Engineer: The target is a spore cortex-lytic protein from Lachnospiraceae, possibly just one domain of it: MFSEHTQTKTAPIATSSPAAEESQPYVFYYKDGQAVSWEDVTDAWAAEAGIQKRYALTDAERLEIAQVLTAEAGGEPFAGKIAVAQCILQTCEDEGIRPDEVLRVYAYSKRRPEPTQEALEAVQDVFDFGIVATTEPIKYFYAPALTDSEWHESQIYVMTINGHRFFKEATE

The starting minibinder is: EEEEEEEEITEEEFEELEEESIELRDKLFELFQKMQFSDDEELRAEYDELKPEYIKVKLKIMRYKKRNQ

The two are predicted to dock like this:
Amino acid sequence: MFSEHTQTKTAPIATSSPAAEESQPYVFYYKDGQAVSWEDVTDAWAAEAGIQKRYALTDAERLEIAQVLTAEAGGEPFAGKIAVAQCILQTCEDEGIRPDEVLRVYAYSKRRPEPTQEALEAVQDVFDFGIVATTEPIKYFYAPALTDSEWHESQIYVMTINGHRFFKEATE
Amino acid sequence: EEEEEEEEITEEEFEELEEESIELRDKLFELFQKMQFSDDEELRAEYDELKPEYIKVKLKIMRYKKRNQ
Repeated sequence: MFSEHTQTKTAPIATSSPAAEESQPYVFYYKDGQAVSWEDVTDAWAAEAGIQKRYALTDAERLEIAQVLTAEAGGEPFAGKIAVAQCILQTCEDEGIRPDEVLRVYAYSKRRPEPTQEALEAVQDVFDFGIVATTEPIKYFYAPALTDSEWHESQIYVMTINGHRFFKEATE
Repeated sequence: EEEEEEEEITEEEFEELEEESIELRDKLFELFQKMQFSDDEELRAEYDELKPEYIKVKLKIMRYKKRNQ
């Protein structure tokens, strides 16, 4: 019987990746049958309403999160990408750290594939518009088909989306 | 001199928008629940149609709150 570690920083997310190639992703969304940049829509929202985005990202942070979503959830439904982005945002806010540190500390994939349009959209929907997959503060996830995770299962289960089980932090 | 008038909503309209926001959010949650089993084009089209309505309502709510702060 193992004693519990009270401060686990590294979630057991198995990953391997080749060196990522630098790319210039194009973000395309459809509005009234026309492709538009969601960055333009987001800026107009902020200016018109005089409000800030849900969580302001630099361009580099936006790209990296979208790449990680593509690596972690590229084959998952869009709702799963929203949920993974929500986990990253929740951790950023809970711990007061930027996304790059969240991705490193919690052992998110080190692969940086070219991000899909869905991944870029999920980042924008969550971080700019505040759309969430659930009102629960989900923070962790794993794919039980790929690994067993006693650490994740010791957290508070919230929901499953396709191949991923999502959890909120057990606070005692 | 004078006052500048901007388009404003009433407090009653604001309360109606808050109720609408909750209804739209709940519809989004229903779509996400369906997507956990299927990620077909119909579900995605429903999301794409619903999202701008939700964002528009949220923008009106945020504008009211800012002007009344």

Analyst: All the structures and effects discussed here are computed predictions, with no experimental testing behind them.

Engineer: What happens with leucine in place of the binder's Phe29, leucine in place of Arg44 and methionine in place of Lys66?

Analyst: This variant is predicted to impair binding severely and has no reliable placement on the target. In the parent sequence, Phe29 covers target residues Val132 to Thr135, Arg44 forms salt bridges with the target's Glu118 and Glu121, and Lys66 hydrogen-bonds to the target backbone at Gly50. Neither leucine nor methionine can supply those polar interactions, which may contribute.

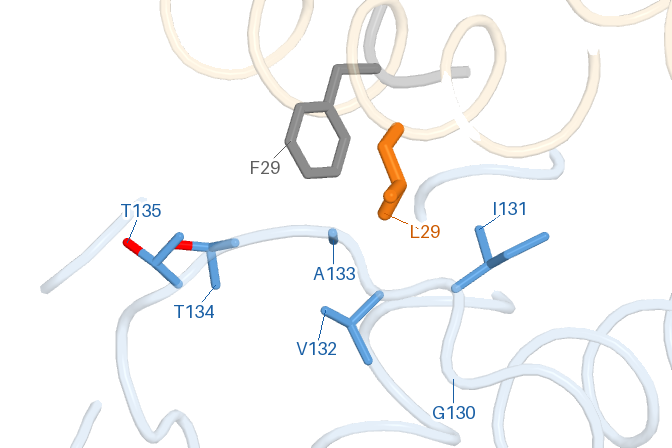
Leucine in place of Phe29 near target residues Gly130 to Thr135, with old side chains gray, new ones orange and target residues blue. These views use one predicted model apiece and draw its polar contacts as dashes; some don't hold up in repeat predictions, and the text doesn't count them.

Engineer: How about valine in place of Phe29 and glutamate in place of Asp39?

Analyst: The pair is predicted to be very harmful. Val29 reaches only the target's Ala133 and Thr134, while Glu39 touches its Pro77 but stays near the like-charged Glu118. The binder's second helix also loses packing and backbone hydrogen bonds, with no clear link to either substitution.

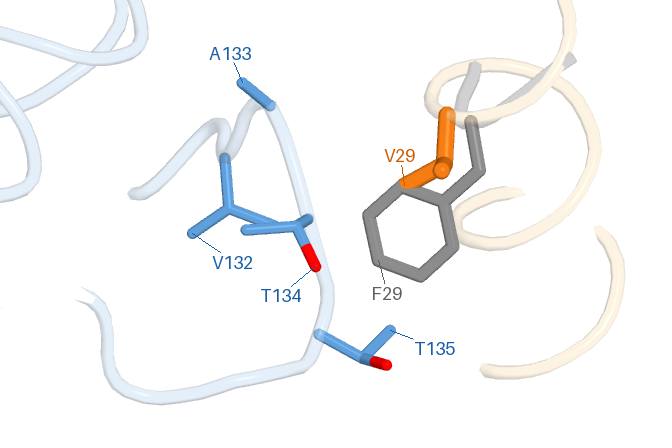
Valine in place of Phe29, beside target residues Val132 to Thr135.

Engineer: And tyrosine in place of Phe29, with arginine in place of Leu59?

Analyst: Predicted binding suffers greatly, and no dependable complex emerges. Leu59 normally rests against the target's Trp45, Ala49 and Ile51, a nonpolar patch that may accommodate a charge poorly. Tyrosine's added hydroxyl could also matter.

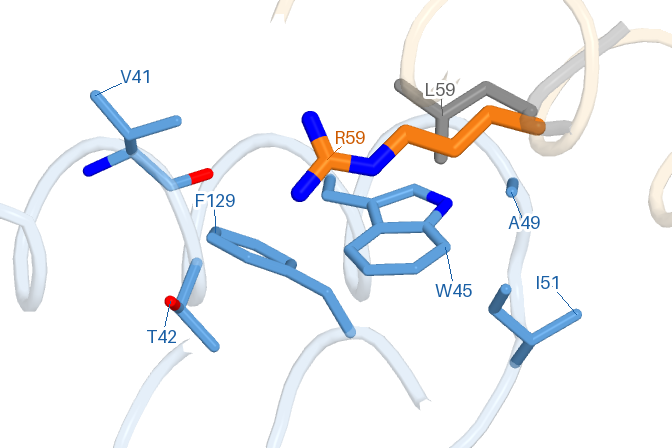
Arginine in place of Leu59, overlaid on the parent pose near target Trp45, Ala49 and Ile51.

Engineer: What about asparagine in place of Arg44, tryptophan in place of Leu59 and asparagine in place of Arg63?

Analyst: Together they are predicted to be highly harmful, leaving the pose uncertain. Arg63 only grazes the target, so likelier causes are the removal of Arg44's salt bridges or crowding by tryptophan.

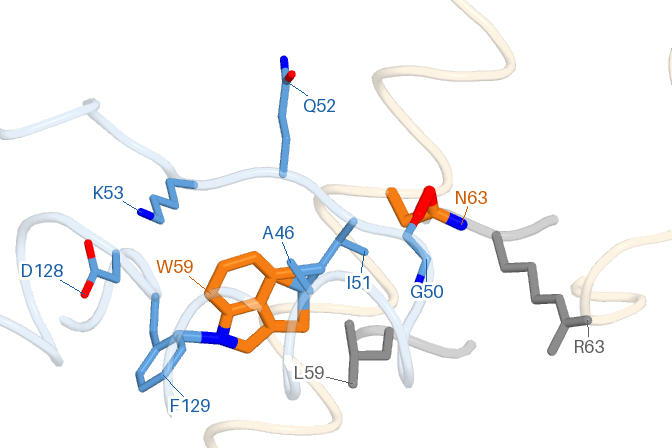
Tryptophan in place of Leu59 and asparagine in place of Arg63, with target residues including Gly50, Ile51 and Phe129.

Engineer: Suppose we put glycine in place of Met35 and valine in place of Leu59.

Analyst: That is predicted to impair binding sharply, with no trustworthy pose. Glycine removes the side chain that meets the target's Ala79, and both new residues favor helices less than those they replace, which could unsettle the binder.

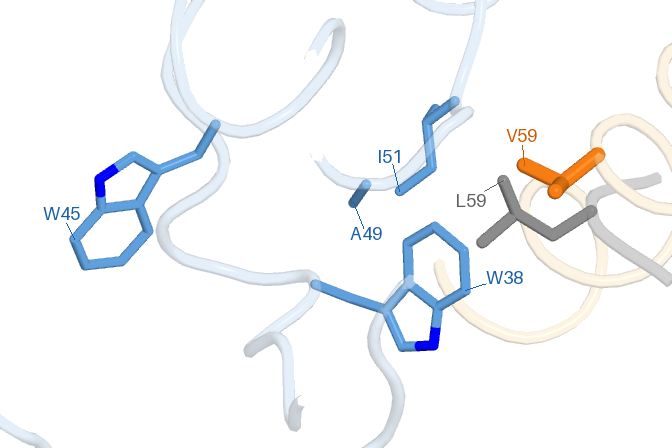
Valine in place of Leu59, with target Trp38, Trp45, Ala49 and Ile51.

Engineer: What of phenylalanine in place of Arg25, methionine in place of Gln36 and leucine in place of Ile55?

Analyst: The combination is predicted to be very harmful and cannot be placed with confidence. In the parent, Arg25 brushes the target's Thr135, Gln36 meets its Ile161, and Ile55 lies against its Trp45 and Phe129. These contacts don't reveal the cause.

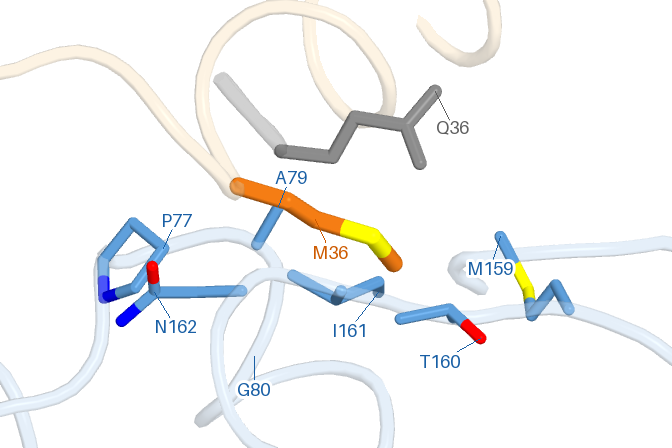
Methionine in place of Gln36, overlaid on the parent pose near target Ala79, Thr160 and Ile161.

Engineer: How does the binder take glutamate in place of Arg25, arginine in place of Met35 and histidine in place of Gln36?

Analyst: A large loss of binding is predicted, and the arrangement is unresolved. The substitutions reverse a peripheral charge, put a charge beside the target's nonpolar Ala79 and bring a ring to its Ile161. Any could contribute.

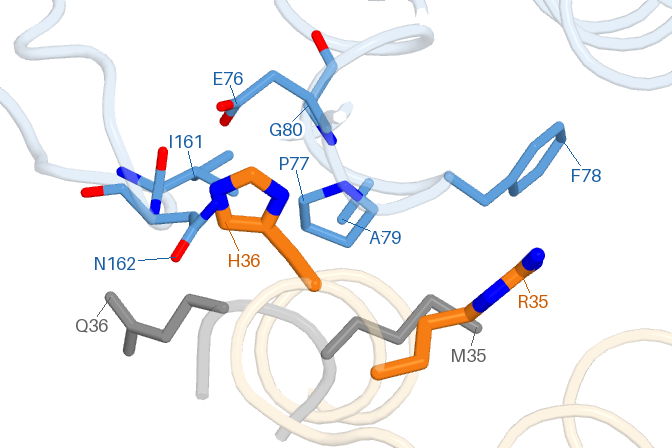
Histidine in place of Gln36 and arginine in place of Met35, overlaid on the parent pose near target Phe78, Ala79 and Ile161.

Engineer: And methionine in place of Lys51, with tryptophan in place of Leu59?

Analyst: These are predicted to impair binding heavily, without a credible pose. Lys51 packs against the target's Trp38 and Ile131 while pairing with its Glu121 and Asp125. Methionine could mimic the packing but not the charge, and tryptophan may again be too bulky.

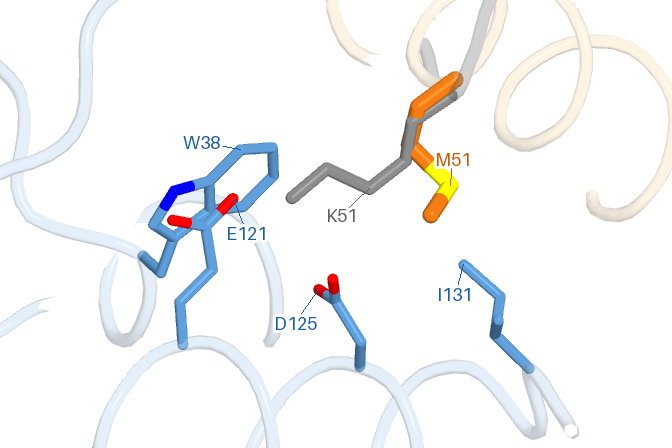
Methionine in place of Lys51, overlaid on the parent pose among target Trp38, Glu121, Asp125 and Ile131.

Engineer: What follows from histidine in place of Phe29 and lysine in place of Gln36?

Analyst: The variant is predicted to be strongly harmful, and its placement is unreliable. It brings a more polar ring to the target's Val132 and Ala133 and a charge to its Ile161, plausibly a poor match for these nonpolar side chains.

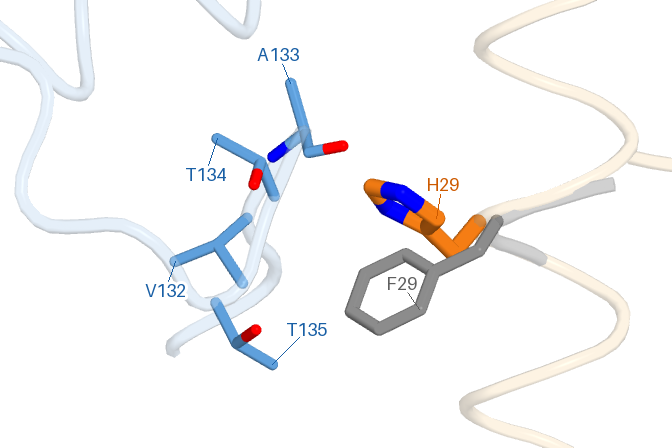
Histidine in place of Phe29, overlaid on the parent pose beside target Val132 to Thr135.

Engineer: How about glutamate in place of Asp48 and methionine in place of Lys66?

Analyst: Binding is predicted to be badly impaired, with no convincing complex. Glutamate retains a negative charge near the target's Glu121, and methionine gives up lysine's capacity to bond to its Gly50. Neither clearly explains so large an effect, and the starting design remains the parent.

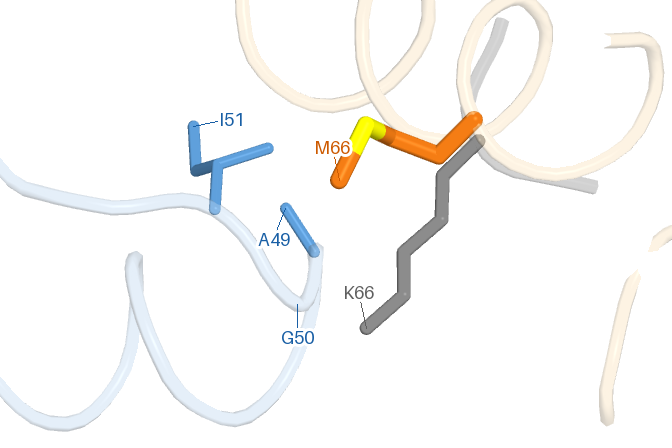
Methionine in place of Lys66, overlaid on the parent pose near target Ala49, Gly50 and Ile51.

Engineer: What about valine in place of Phe29, alanine in place of Gln36 and alanine in place of Leu59?

Analyst: This set is predicted to improve binding and becomes the parent sequence. On the target, Val29 touches Ala133 and Thr134, Ala36 keeps Ile161, and Ala59 keeps Ala49 and Ile51 without Trp45. The binder's Tyr47 and Ile55 gain packing on target Ile131 and Ile51, respectively, although Lys66 loses its hydrogen bond. Smaller side chains may let the helices settle better. Val29 also appeared in a much poorer variant, so context matters.

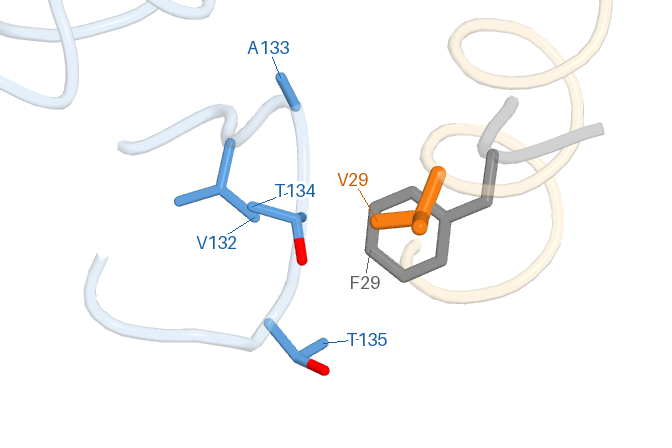
Valine in place of Phe29, next to target Val132, Ala133, Thr134 and Thr135.

Engineer: From there, what about histidine in place of Arg25, leucine in place of Ala36 and arginine in place of Lys66?

Analyst: They are predicted to be very harmful. His25 bonds to the target backbone at Gly130 and Leu36 still meets target Ile161, but Arg66 finds no lasting partner. The binder shifts, and its Val29, Met35 and Ile55 each lose packing. Leucine's bulk may be displacing it.

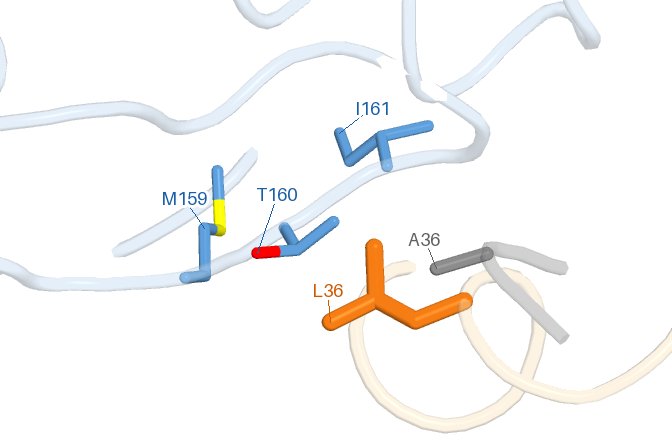
Leucine in place of Ala36, beside target Met159, Thr160 and Ile161.

Engineer: And histidine in place of Asp48, with phenylalanine in place of Tyr54?

Analyst: The pair is predicted to be harmless but no real gain, so the parent stays. His48 replaces likely repulsion from the target's Glu121 with a hydrogen bond, and Phe54 preserves packing on its Ile131. Perhaps offsetting this, the binder's Lys58 loses its bond to the backbone of target Phe129.

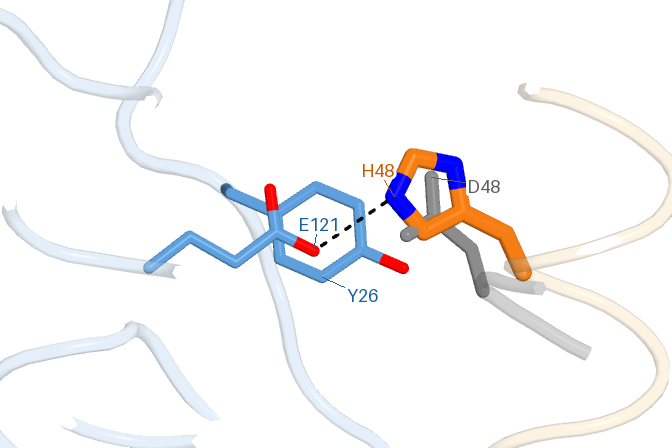
Histidine in place of Asp48, with target Tyr26 and Glu121.

Engineer: What happens with histidine in place of Arg25 and isoleucine in place of Phe32?

Analyst: This variant is predicted to be helpful and is carried forward. His25 trades packing on the target's Thr135 for a bond to its Gly130 backbone. Ile32 covers less than phenylalanine did, keeping target Ala79 and Ala133. Nearby, the binder's Leu28 gains target Ile131, Val29 moves to target Val132, and Gln33 bonds to the target's Ala133 backbone. The smaller residue may suit this arrangement, since His25 made the same bond in a poorer variant that retained Phe32.

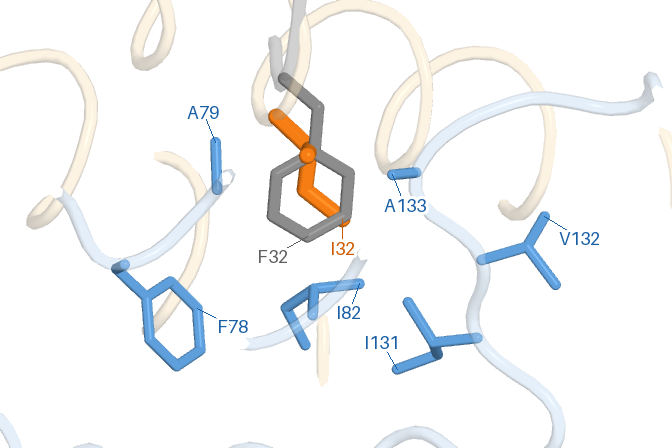
Isoleucine in place of Phe32, among target Phe78, Ala79, Ile82 and Ile131 to Ala133.

Engineer: How about glutamate in place of Asp39 and aspartate in place of Met62?

Analyst: Binding is predicted to improve, making this the parent sequence. Position 39 has no stable target contact before or after. Methionine merely packed on the target's Gln52, whereas Asp62 also bonds to its backbone and touches target Ile51. The binder's Tyr54 and Lys58 gain bonds to the target backbone at Phe129 and Gln52, respectively. That network suggests aspartate matters more, though it is not isolated. Both Glu39 and Val29, very harmful together in the starting design's predictions, are now retained.

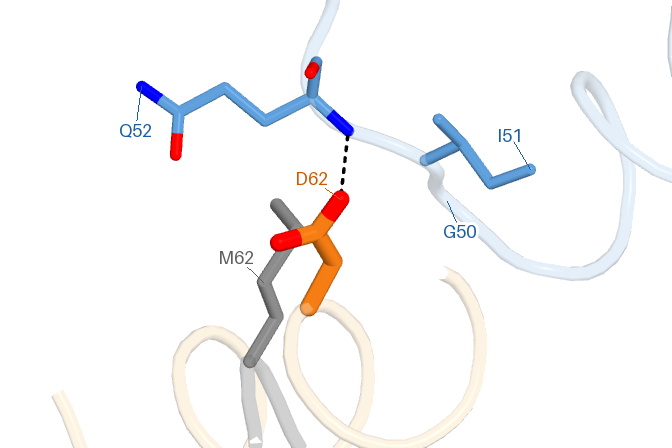
Aspartate in place of Met62, beside target Gly50, Ile51 and Gln52.

Engineer: What of tyrosine in place of Phe37 and phenylalanine in place of Ile55?

Analyst: These are predicted to impair binding. Position 37 remains marginal to the interface. Phe55 keeps the target's Phe129 and adds its Tyr29, but the binder's Asp62 loses target Ile51. The larger ring may nudge the helix away.

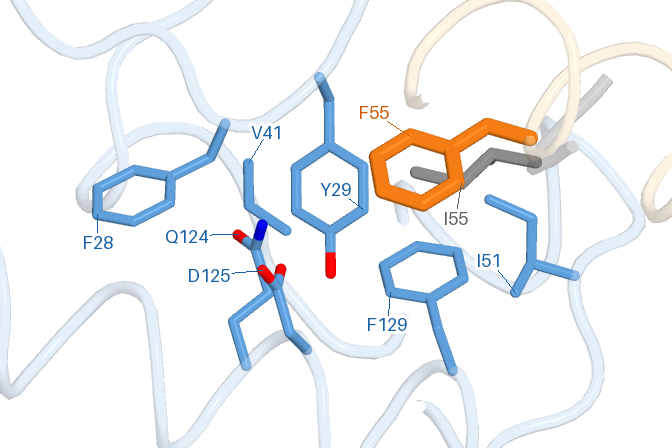
Phenylalanine in place of Ile55, with target residues including Tyr29, Ile51 and Phe129.

Engineer: And phenylalanine in place of His25, with histidine in place of Asp62?

Analyst: The exchange is predicted to be essentially neutral and is not kept. Both positions give up hydrogen bonds to the target backbone, with Phe25 packing on target Val132 and His62 on target Gly50 and Gln52. Tyr54 of the binder also loses its bond. The new packing may compensate, so those bonds appear replaceable.

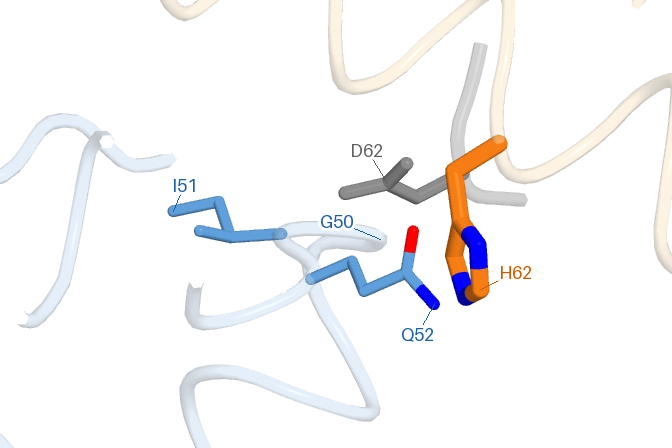
Histidine in place of Asp62, beside target Gly50, Ile51 and Gln52.

Engineer: What about valine in place of Ala36, alanine in place of Phe37 and glutamate in place of Ala59?

Analyst: The combination is predicted to be harmful. Val36 still meets the target's Ile161, but Ala37 has no steady contact and Glu59 loses target Ile51. The pose moves, costing the binder's Gln33 its hydrogen bond and Lys51 its packing on target Ile131, despite some new contacts. Branching at 36 or charge at 59 may be responsible.

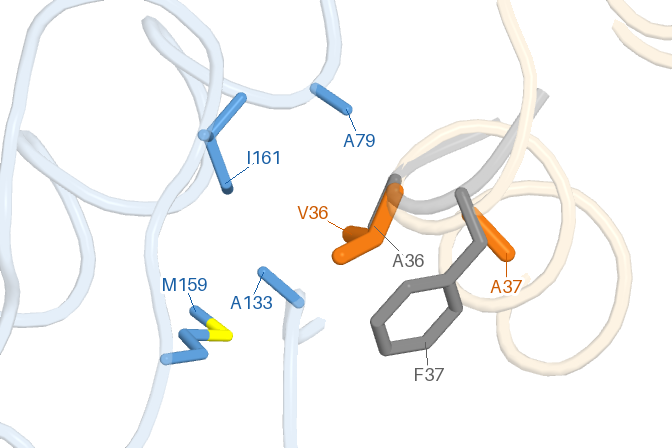
Valine in place of Ala36 and alanine in place of Phe37 near target Ala79, Met159 and Ile161, with the parent overlaid on the new pose.

Engineer: Which design comes out best overall?

Analyst: The one that introduced Asp62, carrying His25, Val29, Ile32, Ala36, Glu39 and Ala59 too. It is predicted to bind far better than the starting design, with a confidently modelled interface.

Its sequence is: EEEEEEEEITEEEFEELEEESIELHDKLVELIQKMAFSEDEELRAEYDELKPEYIKVKAKIDRYKKRNQ

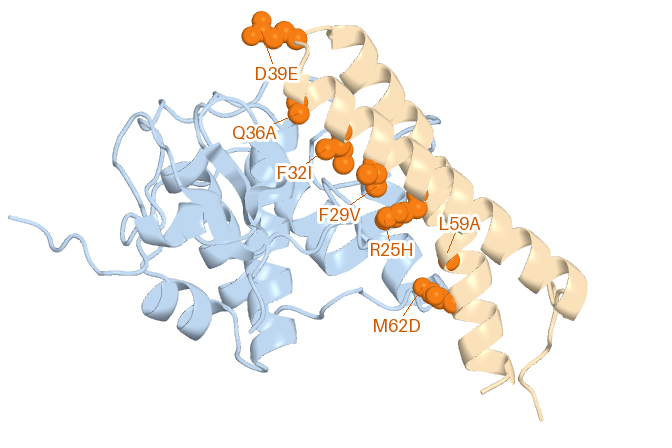
The whole final complex, with the target pale blue, the binder pale orange and side chains that differ from the start as orange spheres.

Engineer: So what does this target want from a binder?

Analyst: The predictions favor compact nonpolar side chains on the first helix. Binder Leu28, Val29 and Ile32 cover the target's Ile131 to Ala133, Ile32 also reaches its Ala79 and Ile82, and Ala36 meets its Ile161. Gln33 adds a hydrogen bond to the target backbone.

On the second helix, they favor positive charges at 44 and 51, facing the target's Glu118, Glu121 and Asp125. Binder Tyr47 meets target Phe78 and Asp125, aromatic residue 54 covers target Ile131, Ile55 and Lys58 lie against target Phe129, and a small Ala59 suits target Ile51. Positions 25 and 62 accept either backbone hydrogen bonding or ring packing, at least when changed together.

The predictions argue against anything larger than alanine at 36 or 59, a ring at 55, and removing the charge at 44 or 51. Because every substitution came with others, these preferences are inferences, and the same residue can fare differently as its neighbors change.